# Minibinder mutations against bacterial TsaB

Target, TsaB (tRNA (adenosine(37)-N6)-threonylcarbamoyltransferase complex dimerization subunit type 1): MILTIRTDKPESEIGLFDSHTKVAYQSWYAHRQLAETIHHRISIILEDNNKTLGDISGIVVYKGPGSFTGLRIGMSVANALAYSMDVPIVAQSGADWTGKGIDALQNGQNENSITPEYGSAANITKPRK

Starting design, an 89-residue minibinder: QRRFRIDVDTPRGRQFVRTNRRLFEEMLREAREKGQFDEELRSFSRLLIKYIFNPLLVAVGSEVIAAGISGDRELFEKLKERFEKLVKQ

Folding the sequences together gives this model.
């Protein structure tokens, strides 16, 4: 199973994919509570689908554009999950970010840990004034 | 488990530490630029860096910083207390 994570807005999203087939999806209002709630939400989505953390074989993260603080928190959480479960992680953007991420994982790509790109998330906060 | 450890003797562990330190430094830089960086947030950020090797503490610590950036003192104190409880395990 592939776990997908998107945290660019106050409403956060997770999904479970079997290859390119979305088998589960959950969103919740995580504003200011993302780290507190996301682990529980992942446990619920897995249990509801008769899965465990051990069934996760990779992680796809949305890397923006969006709320810089929310994206960085989501990336920090995703990096921690990938490390502790010893699974590959990739970050993608755009409307087809999940499909592109799954393709990357299937091609053996692993970023190991992710950060925002220069010109996407970090640079927009305070252009020159 | 009871203690999460990152193995800094491996390239993967070193990359995790480097990457997550950069994420926190960028969040703190943003807070300073917005005028939302106070002494309590600065003090906590120095504490969090000492535990950058623990993935669970990294995730919880990120939310402490976010609450500090938002100016929600009640949430900041609640989350910081949770962070400190986890450190003692």
């Amino acid at each position: 199973m592939i776990l997908t994570i998107r945290t660019d807005k106050p409403e956060s999203e997770i999904g479970l994919f079997d290859s390119h087939t979305k088998v589960a999806y959950q969103s919740w209002y995580a504003h200011r509570q993302l780290a507190e709630t996301i682990h529980h939400r992942i446990s619920i989505i897995l249990e509801d689908n008769n899965k465990t953390l051990g069934d996760i074989s990779g992680i796809v993260v949305y890397k923006g554009p969006g709320s810089f603080t929310g994206l960085r928190i989501g990336m920090s959480v995703a990096n921690a999950l990938a490390y502790s479960m010893d699974v590959p992680i990739v970050a993608q953007s755009g409307a087809d970010w999940t499909g592109k991420g799954i393709d990357a994982l299937q091609n053996g790509q692993n970023e190991n840990s992710i950060t925002p790109e220069y010109g996407s998330a970090a640079n927009i906060t305070k252009p020159r004034k | 488990q009871r203690r999460f450890r990152i193995d800094v003797d491996t390239p993967r562990g070193r990359q995790f530490v480097r990457t997550n330190r950069r994420l926190f430094e960028e969040m703190l830089r943003e807070a300073r630029e917005k005028g939302q960086f106070d002494e309590e947030l600065r003090s906590f950020s120095r504490l969090l860096i000492k535990y950058i090797f623990n993935p669970l503490l990294v995730a919880v610590g990120s939310e402490v910083i976010a609450a500090g950036i938002s100016g929600d003192r009640e949430l900041f104190e609640k989350l910081k207390e949770r962070f400190e409880k986890l450190v003692k395990q």

The site centers on a TsaB helix that presents R72, I73, S76, V77, N79, A80 and Y83, flanked by target loops around R32 and S113. Binder helix 1 lies along this helix and the S113 loop, with a salt bridge near each end: binder R12 to target D86, and binder E30 to target R72. Binder helix 3 meets the same target helix and reaches the R32 loop, as does helix 4.

All structures and binding effects described here are computed, not measured. Each variant is built on the template, meaning the best design so far, and compared with it. Mutations are always in the binder, and residues of the target are marked "target" or "TsaB".

Variant 1. M27L+S70A+R82E changes a helix 1 methionine that rests on target R72 and I73, along with S70 in helix 3 and R82 in helix 4, which graze target R32 and E36 respectively. The combination is predicted to be neutral and is not kept. L27 lies against target T69 and R72, A70 meets target R32, and E82 has no lasting contact. The mutations may each matter little, or their effects may cancel.

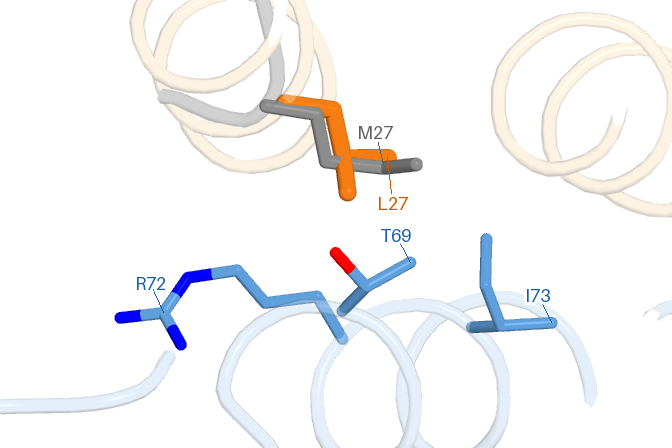
M27L beside target T69, R72 and I73, with the old side chain in gray, the new one in orange and target residues in blue. These views use one predicted model apiece and draw its polar contacts as dashes; only those that persist from model to model count as bonds in the text.

Variant 2. E26D shortens an acidic helix 1 side chain that leans on target R72. It ranks level with the template, which stays unchanged. D26 still leans on that arginine, so keeping the same charge and partner seems to make up for the lost methylene.

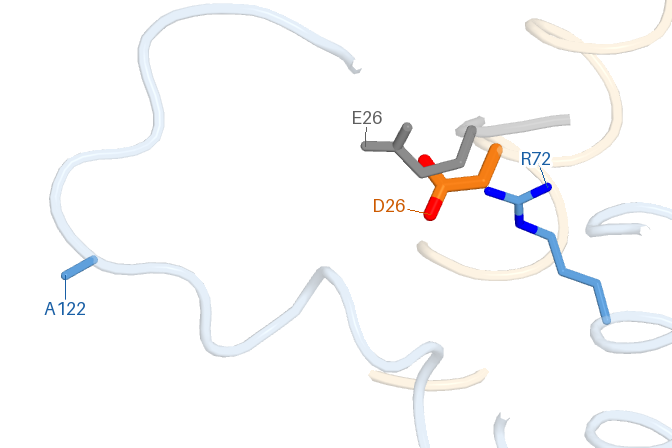
E26D with target R72 and A122.

Variant 3. E26D+M27L pairs the two helix 1 mutations, at positions that both touch target R72, with M27 also on target I73. This variant ranks higher and becomes the template. D26 now forms a salt bridge with target R72 and touches target F68, L27 sits on target T69 and R72, and the A66 backbone gains a hydrogen bond to target R32. Neither mutation helps in its earlier setting, which suggests that they cooperate, perhaps because leucine lets the arginine settle beside the shorter acid.

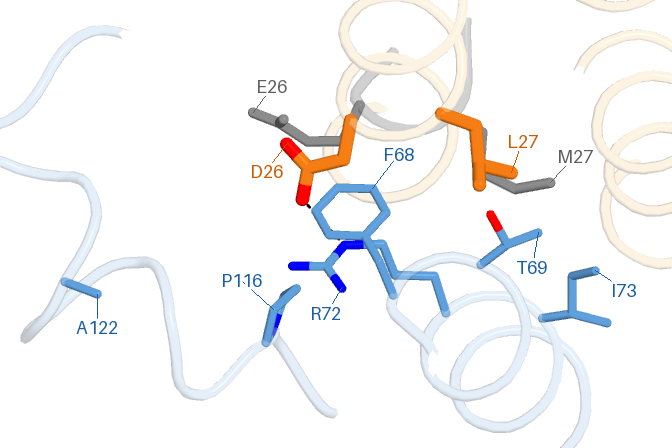
E26D+M27L among target F68, T69, R72 and I73.

Variant 4. T19I replaces the hydroxyl of a helix 1 threonine, which lies against target S113 and T115, with a larger nonpolar group. The mutation is predicted to be strongly deleterious and is dropped. The binder can no longer be placed reliably, so there are no new contacts to interpret. A small polar side chain plausibly suits this hydroxyl-bearing loop better.

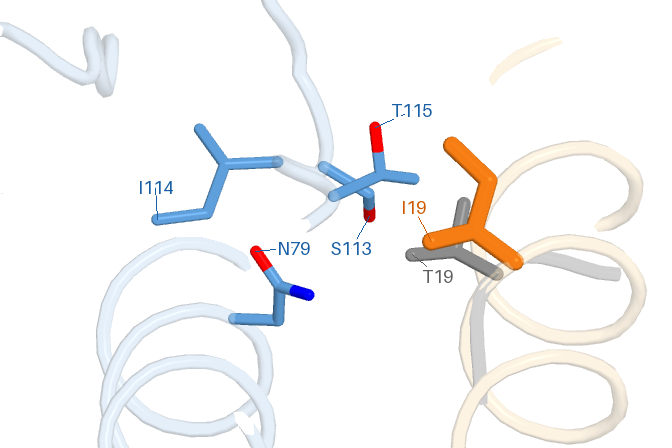
T19I with target N79, S113, I114 and T115.

Variant 5. T19I+R22E makes the same change against target S113 and T115 and reverses the charge of R22, a turn further along helix 1, which brushes target T115. By the model, this variant is less likely to bind than the template. I19 retains both of threonine's neighbors, while E22 makes no persistent contact. The penalty is milder than for T19I alone, a difference the contacts do not explain.

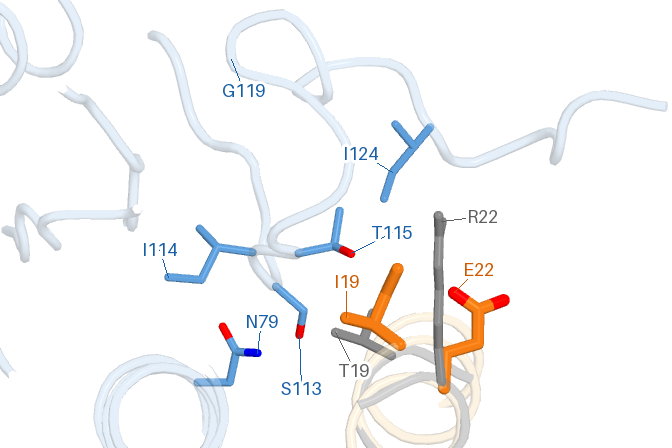
T19I+R22E with target N79, S113, T115 and nearby residues.

Variant 6. I69F+S70A alters adjacent helix 3 positions, where I69 has no regular partner and S70 only skims target R32. The pair is computed to be unfavorable. F69 reaches target T69, but A70 is out of contact, E30 loses a hydrogen bond to target T69, and E63 loses its hold on target R32 and the target Q33 backbone. The ring may displace useful polar interactions, although its effect is not separated from that of S70A.

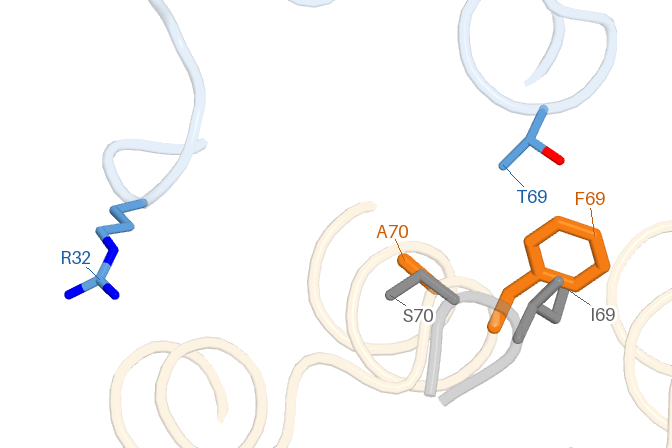
I69F+S70A with target R32 and T69.

Variant 7. F16L+E33R changes two helix 1 residues: F16, which nestles against target N79, A80 and Y83, and E33, which has no stable contact. The variant ranks far higher, and both mutations enter the template. L16 keeps the same partners, and R33 stays off the target. R12 gains a hydrogen bond to the target N112 backbone while losing one to target A82, Q15 meets target S113, and F4 and I6 leave target S84 and Y83. Leucine may let helix 1 settle toward the loop, or arginine may act through overall charge; the gain cannot be assigned to either.

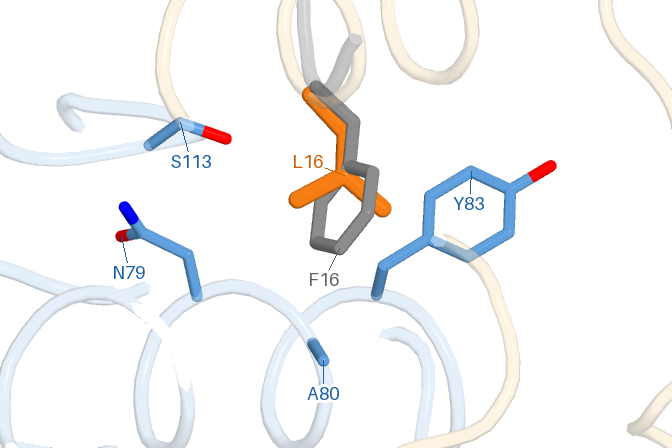
F16L with target N79, A80, Y83 and S113.

Variant 8. F53L+A59K changes a loop phenylalanine on target Y83 and a helix 3 alanine on target A35. Together they are predicted to weaken binding greatly. L53 still touches target Y83, and K59 extends to target T37, I38 and V77, while V60 and E63 lose contacts with the loop around target R32. A likely cause is the cost of putting a charge among largely nonpolar side chains, though F53L may contribute.

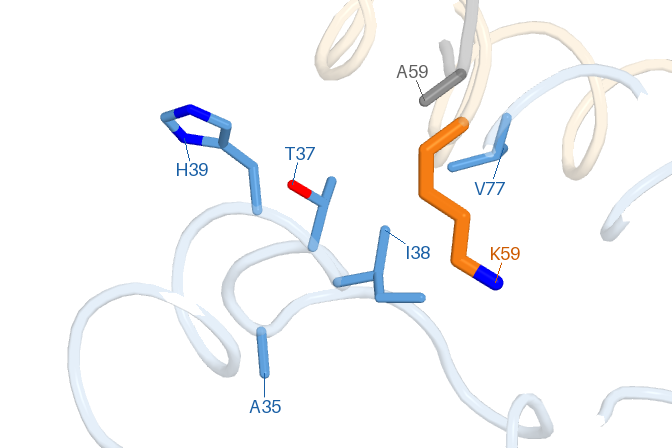
A59K with target A35, T37, I38, H39 and V77.

Variant 9. S62W+A66M enlarges two helix 3 residues. S62 touches target I73 and hydrogen bonds to target S76, and A66 lies just within reach of target T69 and I73. The variant ranks lower. W62 keeps serine's contacts and adds target R72, and M66 rests on target T69, but F24, D26 and F53 lose their packing against target S76, R72 and Y83 respectively. The added bulk probably props other parts of the binder away.

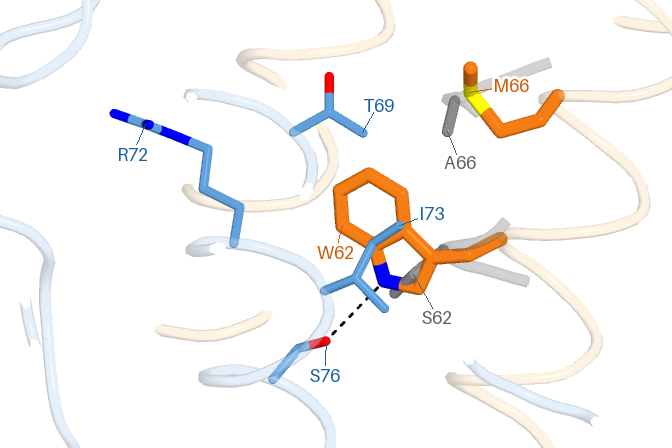
S62W+A66M with target T69, R72, I73 and S76.

Variant 10. I6V+N20H+A59I spans the first loop and helices 1 and 3. In the template, I6 is out of contact, N20 hydrogen bonds to target N79 and the target S76 backbone, and A59 touches target A35. The set is predicted to be beneficial and is carried forward. V6 meets target Y83, H20 keeps the backbone bond and lies against target S76 and N79, and I59 covers target A35, S76 and V77. A branched hydrophobe seems a better match for target V77 than the lysine of variant 8, but none of these mutations is tested alone.

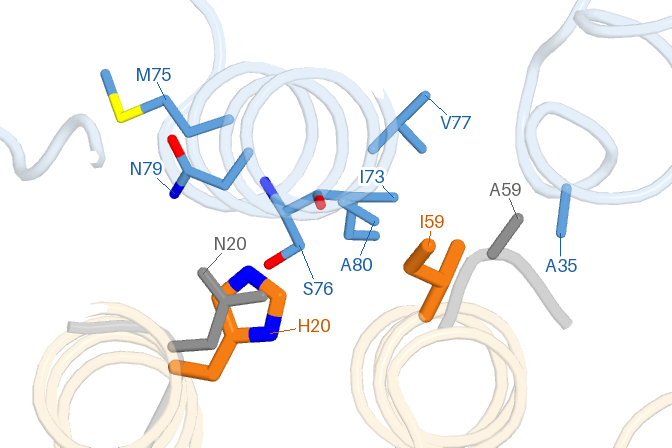
N20H+A59I with target A35, S76, V77, N79 and their neighbors.

Variant 11. Q15M+I59V+R82Y replaces a helix 1 glutamine that hydrogen bonds to target N112 and the target E111 backbone, the isoleucine on target A35, S76 and V77, and an arginine now salt-bridged to target E36. The result is computed to be highly unfavorable. M15 merely touches target N112, V59 keeps isoleucine's partners, and Y82 hydrogen bonds to target E36 without the charge pairing. R12 also loses target N112. The lost polar interactions are the likeliest explanation, with each mutation's share unknown.

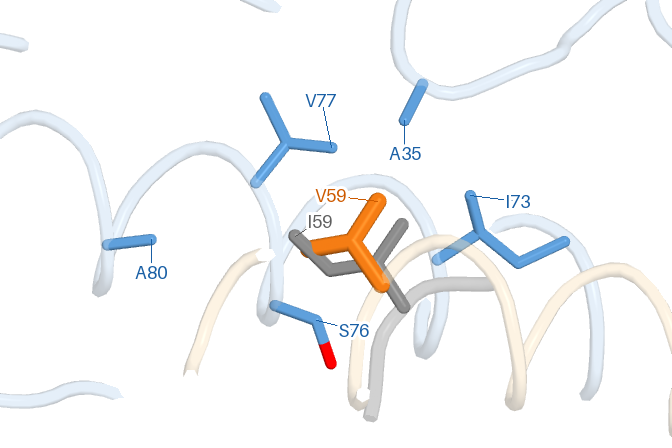
I59V with target A35, I73, S76, V77 and A80.

Variant 12. R12L+L75F changes L75, which rests on target R32 from helix 4, and R12, which lies against target Y83, pairs with target D86 and hydrogen bonds to the backbone of target V87 and N112. The model finds this variant much less likely to bind. It yields no dependable arrangement of the complex. Leucine can supply neither arginine's charge nor its side-chain hydrogen bonds, so the loss of an anchor is plausible, although L75F could also matter.

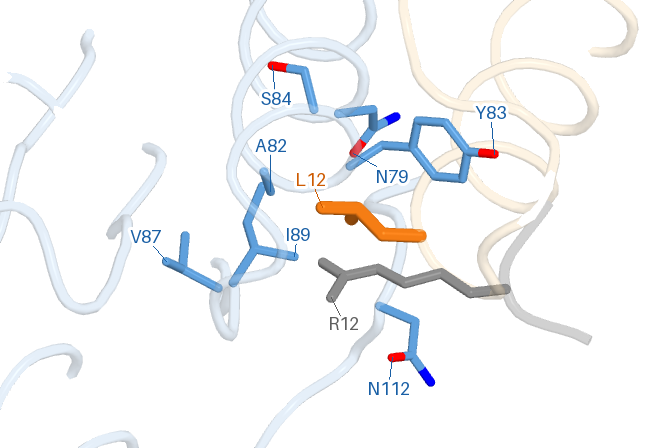
R12L, laid onto the template's pose, with target A82, Y83, V87 and N112.

Variant 13. R22E+L75M alters R22, now at the fringe of target Y118, and the leucine on target R32. These mutations are predicted to weaken binding. E22 stays marginal near target T115 and Y118, and M75 still meets target R32, while helix 3 loses contacts with target S76, I73 and R32. Both variants carrying R22E rank below their templates, but neither isolates it, and the local contacts offer no clear reason.

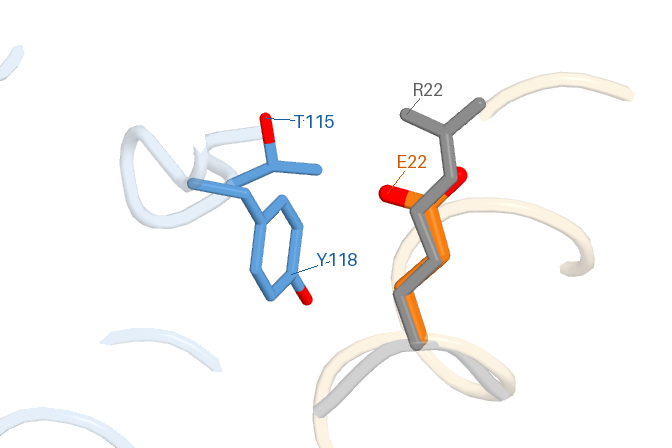
R22E with target T115 and Y118.

Variant 14. R2P+R12E puts proline at a loop position that is clear of the target and reverses the charge of the arginine linked to target D86, V87 and N112. It ranks far below the template. P2 only brushes target S84, and E12 hardly reaches target Y83 and N112, with the salt bridge and hydrogen bonds gone. Target D86 and backbone carbonyls would be expected to repel an acid. Together with variant 12, this points to a need for R12, though each variant carries another mutation.

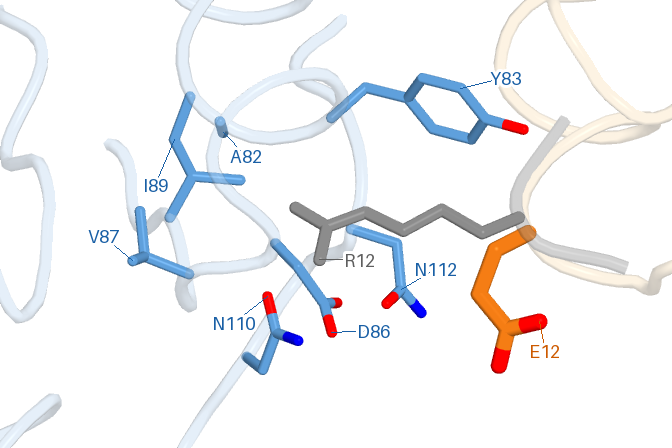
R12E with target Y83, D86, V87, N112 and surrounding residues.

Variant 15. L16F returns phenylalanine to a position where leucine now touches target N79 and Y83. The reversion is predicted to strengthen binding and becomes the template. F16 lies on target A80 and Y83, and the binder shifts: R3 meets target Y83 and forms a backbone hydrogen bond with target S84, while I59 leaves target A35 and S76 and R12 loses its bond to target N112. The ring may fill the space beside the tyrosine better in this pose. The gain in variant 7 may therefore come from E33R, or the preference at position 16 may change once I6V+N20H+A59I is present.

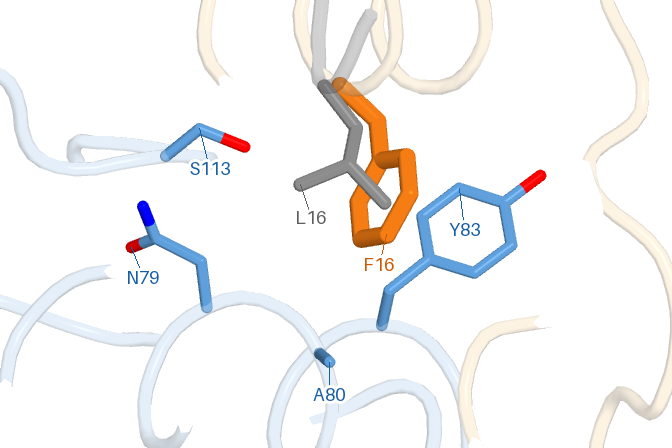
L16F with target N79, A80, Y83 and S113.

Variant 16. E30A trims a helix 1 glutamate that rests against target F68. This single mutation is computed to be very unfavorable. A30 still touches target F68, but P55 leaves target S84 and E63 loses a hydrogen bond to the target H39 backbone. The local contacts do not explain so large an effect. Because E30 pairs with target R72 in the starting design, its charge may still be useful there.

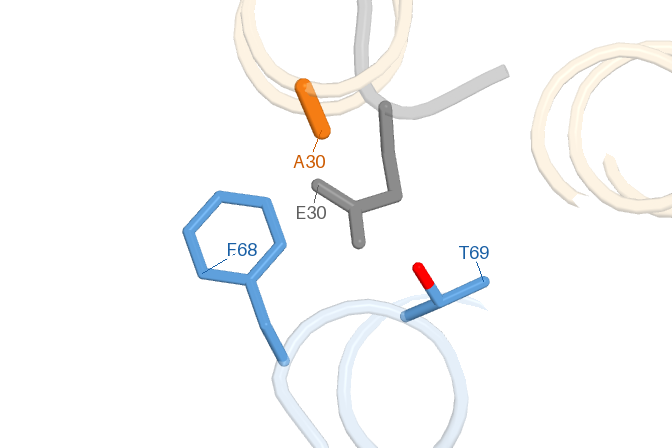
E30A with target F68 and T69.

Variant 17. R29Q removes a positive charge from a helix 1 position with no sustained target contact. It is predicted to be neutral, and the template is retained. Q29 also finds no partner, consistent with a position outside the interface.

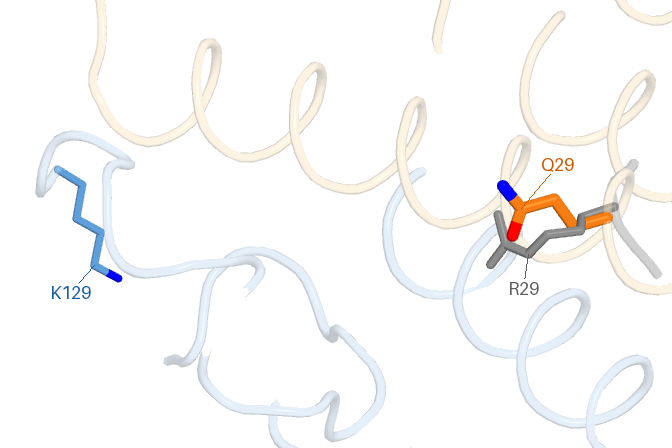
R29Q with target K129.

The best design overall is variant 15, which carries I6V+N20H+E26D+M27L+E33R+A59I relative to the start. It ranks far higher than the starting design, and its interface is predicted with confidence.

Final design: QRRFRVDVDTPRGRQFVRTHRRLFEDLLREARRKGQFDEELRSFSRLLIKYIFNPLLVIVGSEVIAAGISGDRELFEKLKERFEKLVKQ

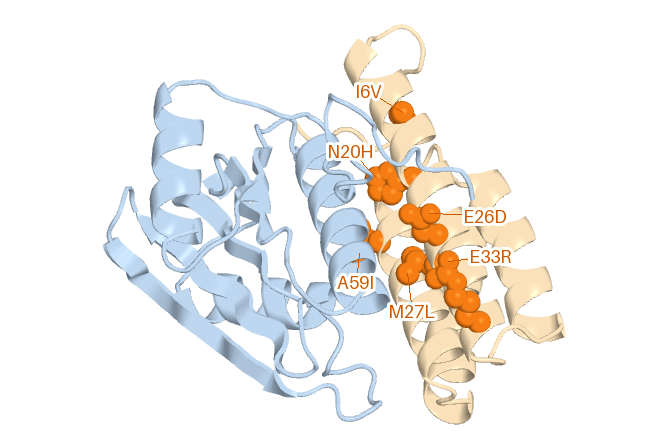
The final complex, with the target in pale blue, the binder in pale orange and side chains that differ from the start as orange spheres.

Against TsaB, the predictions favor a helix 1 with polar anchors at both ends. At one end they favor arginine at 12, for target D86 and nearby backbone, and a hydrogen-bonding glutamine at 15, for the loop around target N112. At the other they favor D26 together with L27 around target R72, and glutamate at 30. In between, the best design has a small polar T19, H20 on target S76, and a hydrophobic residue at 16 beside target Y83, preferably phenylalanine in the final background.

On helix 3, the favored pattern is a nonpolar I59 against target V77, small residues at 62 and 66, and E63 bonded to target backbone, though this rests on combined mutations and modelled contacts. The predictions argue against isoleucine at 19, alanine at 30 and replacing R12, and more tentatively against lysine at 59 or added bulk at 62, 66 and 69. They also favor retesting mutations in new combinations, since one that is neutral alone can be part of a beneficial pair.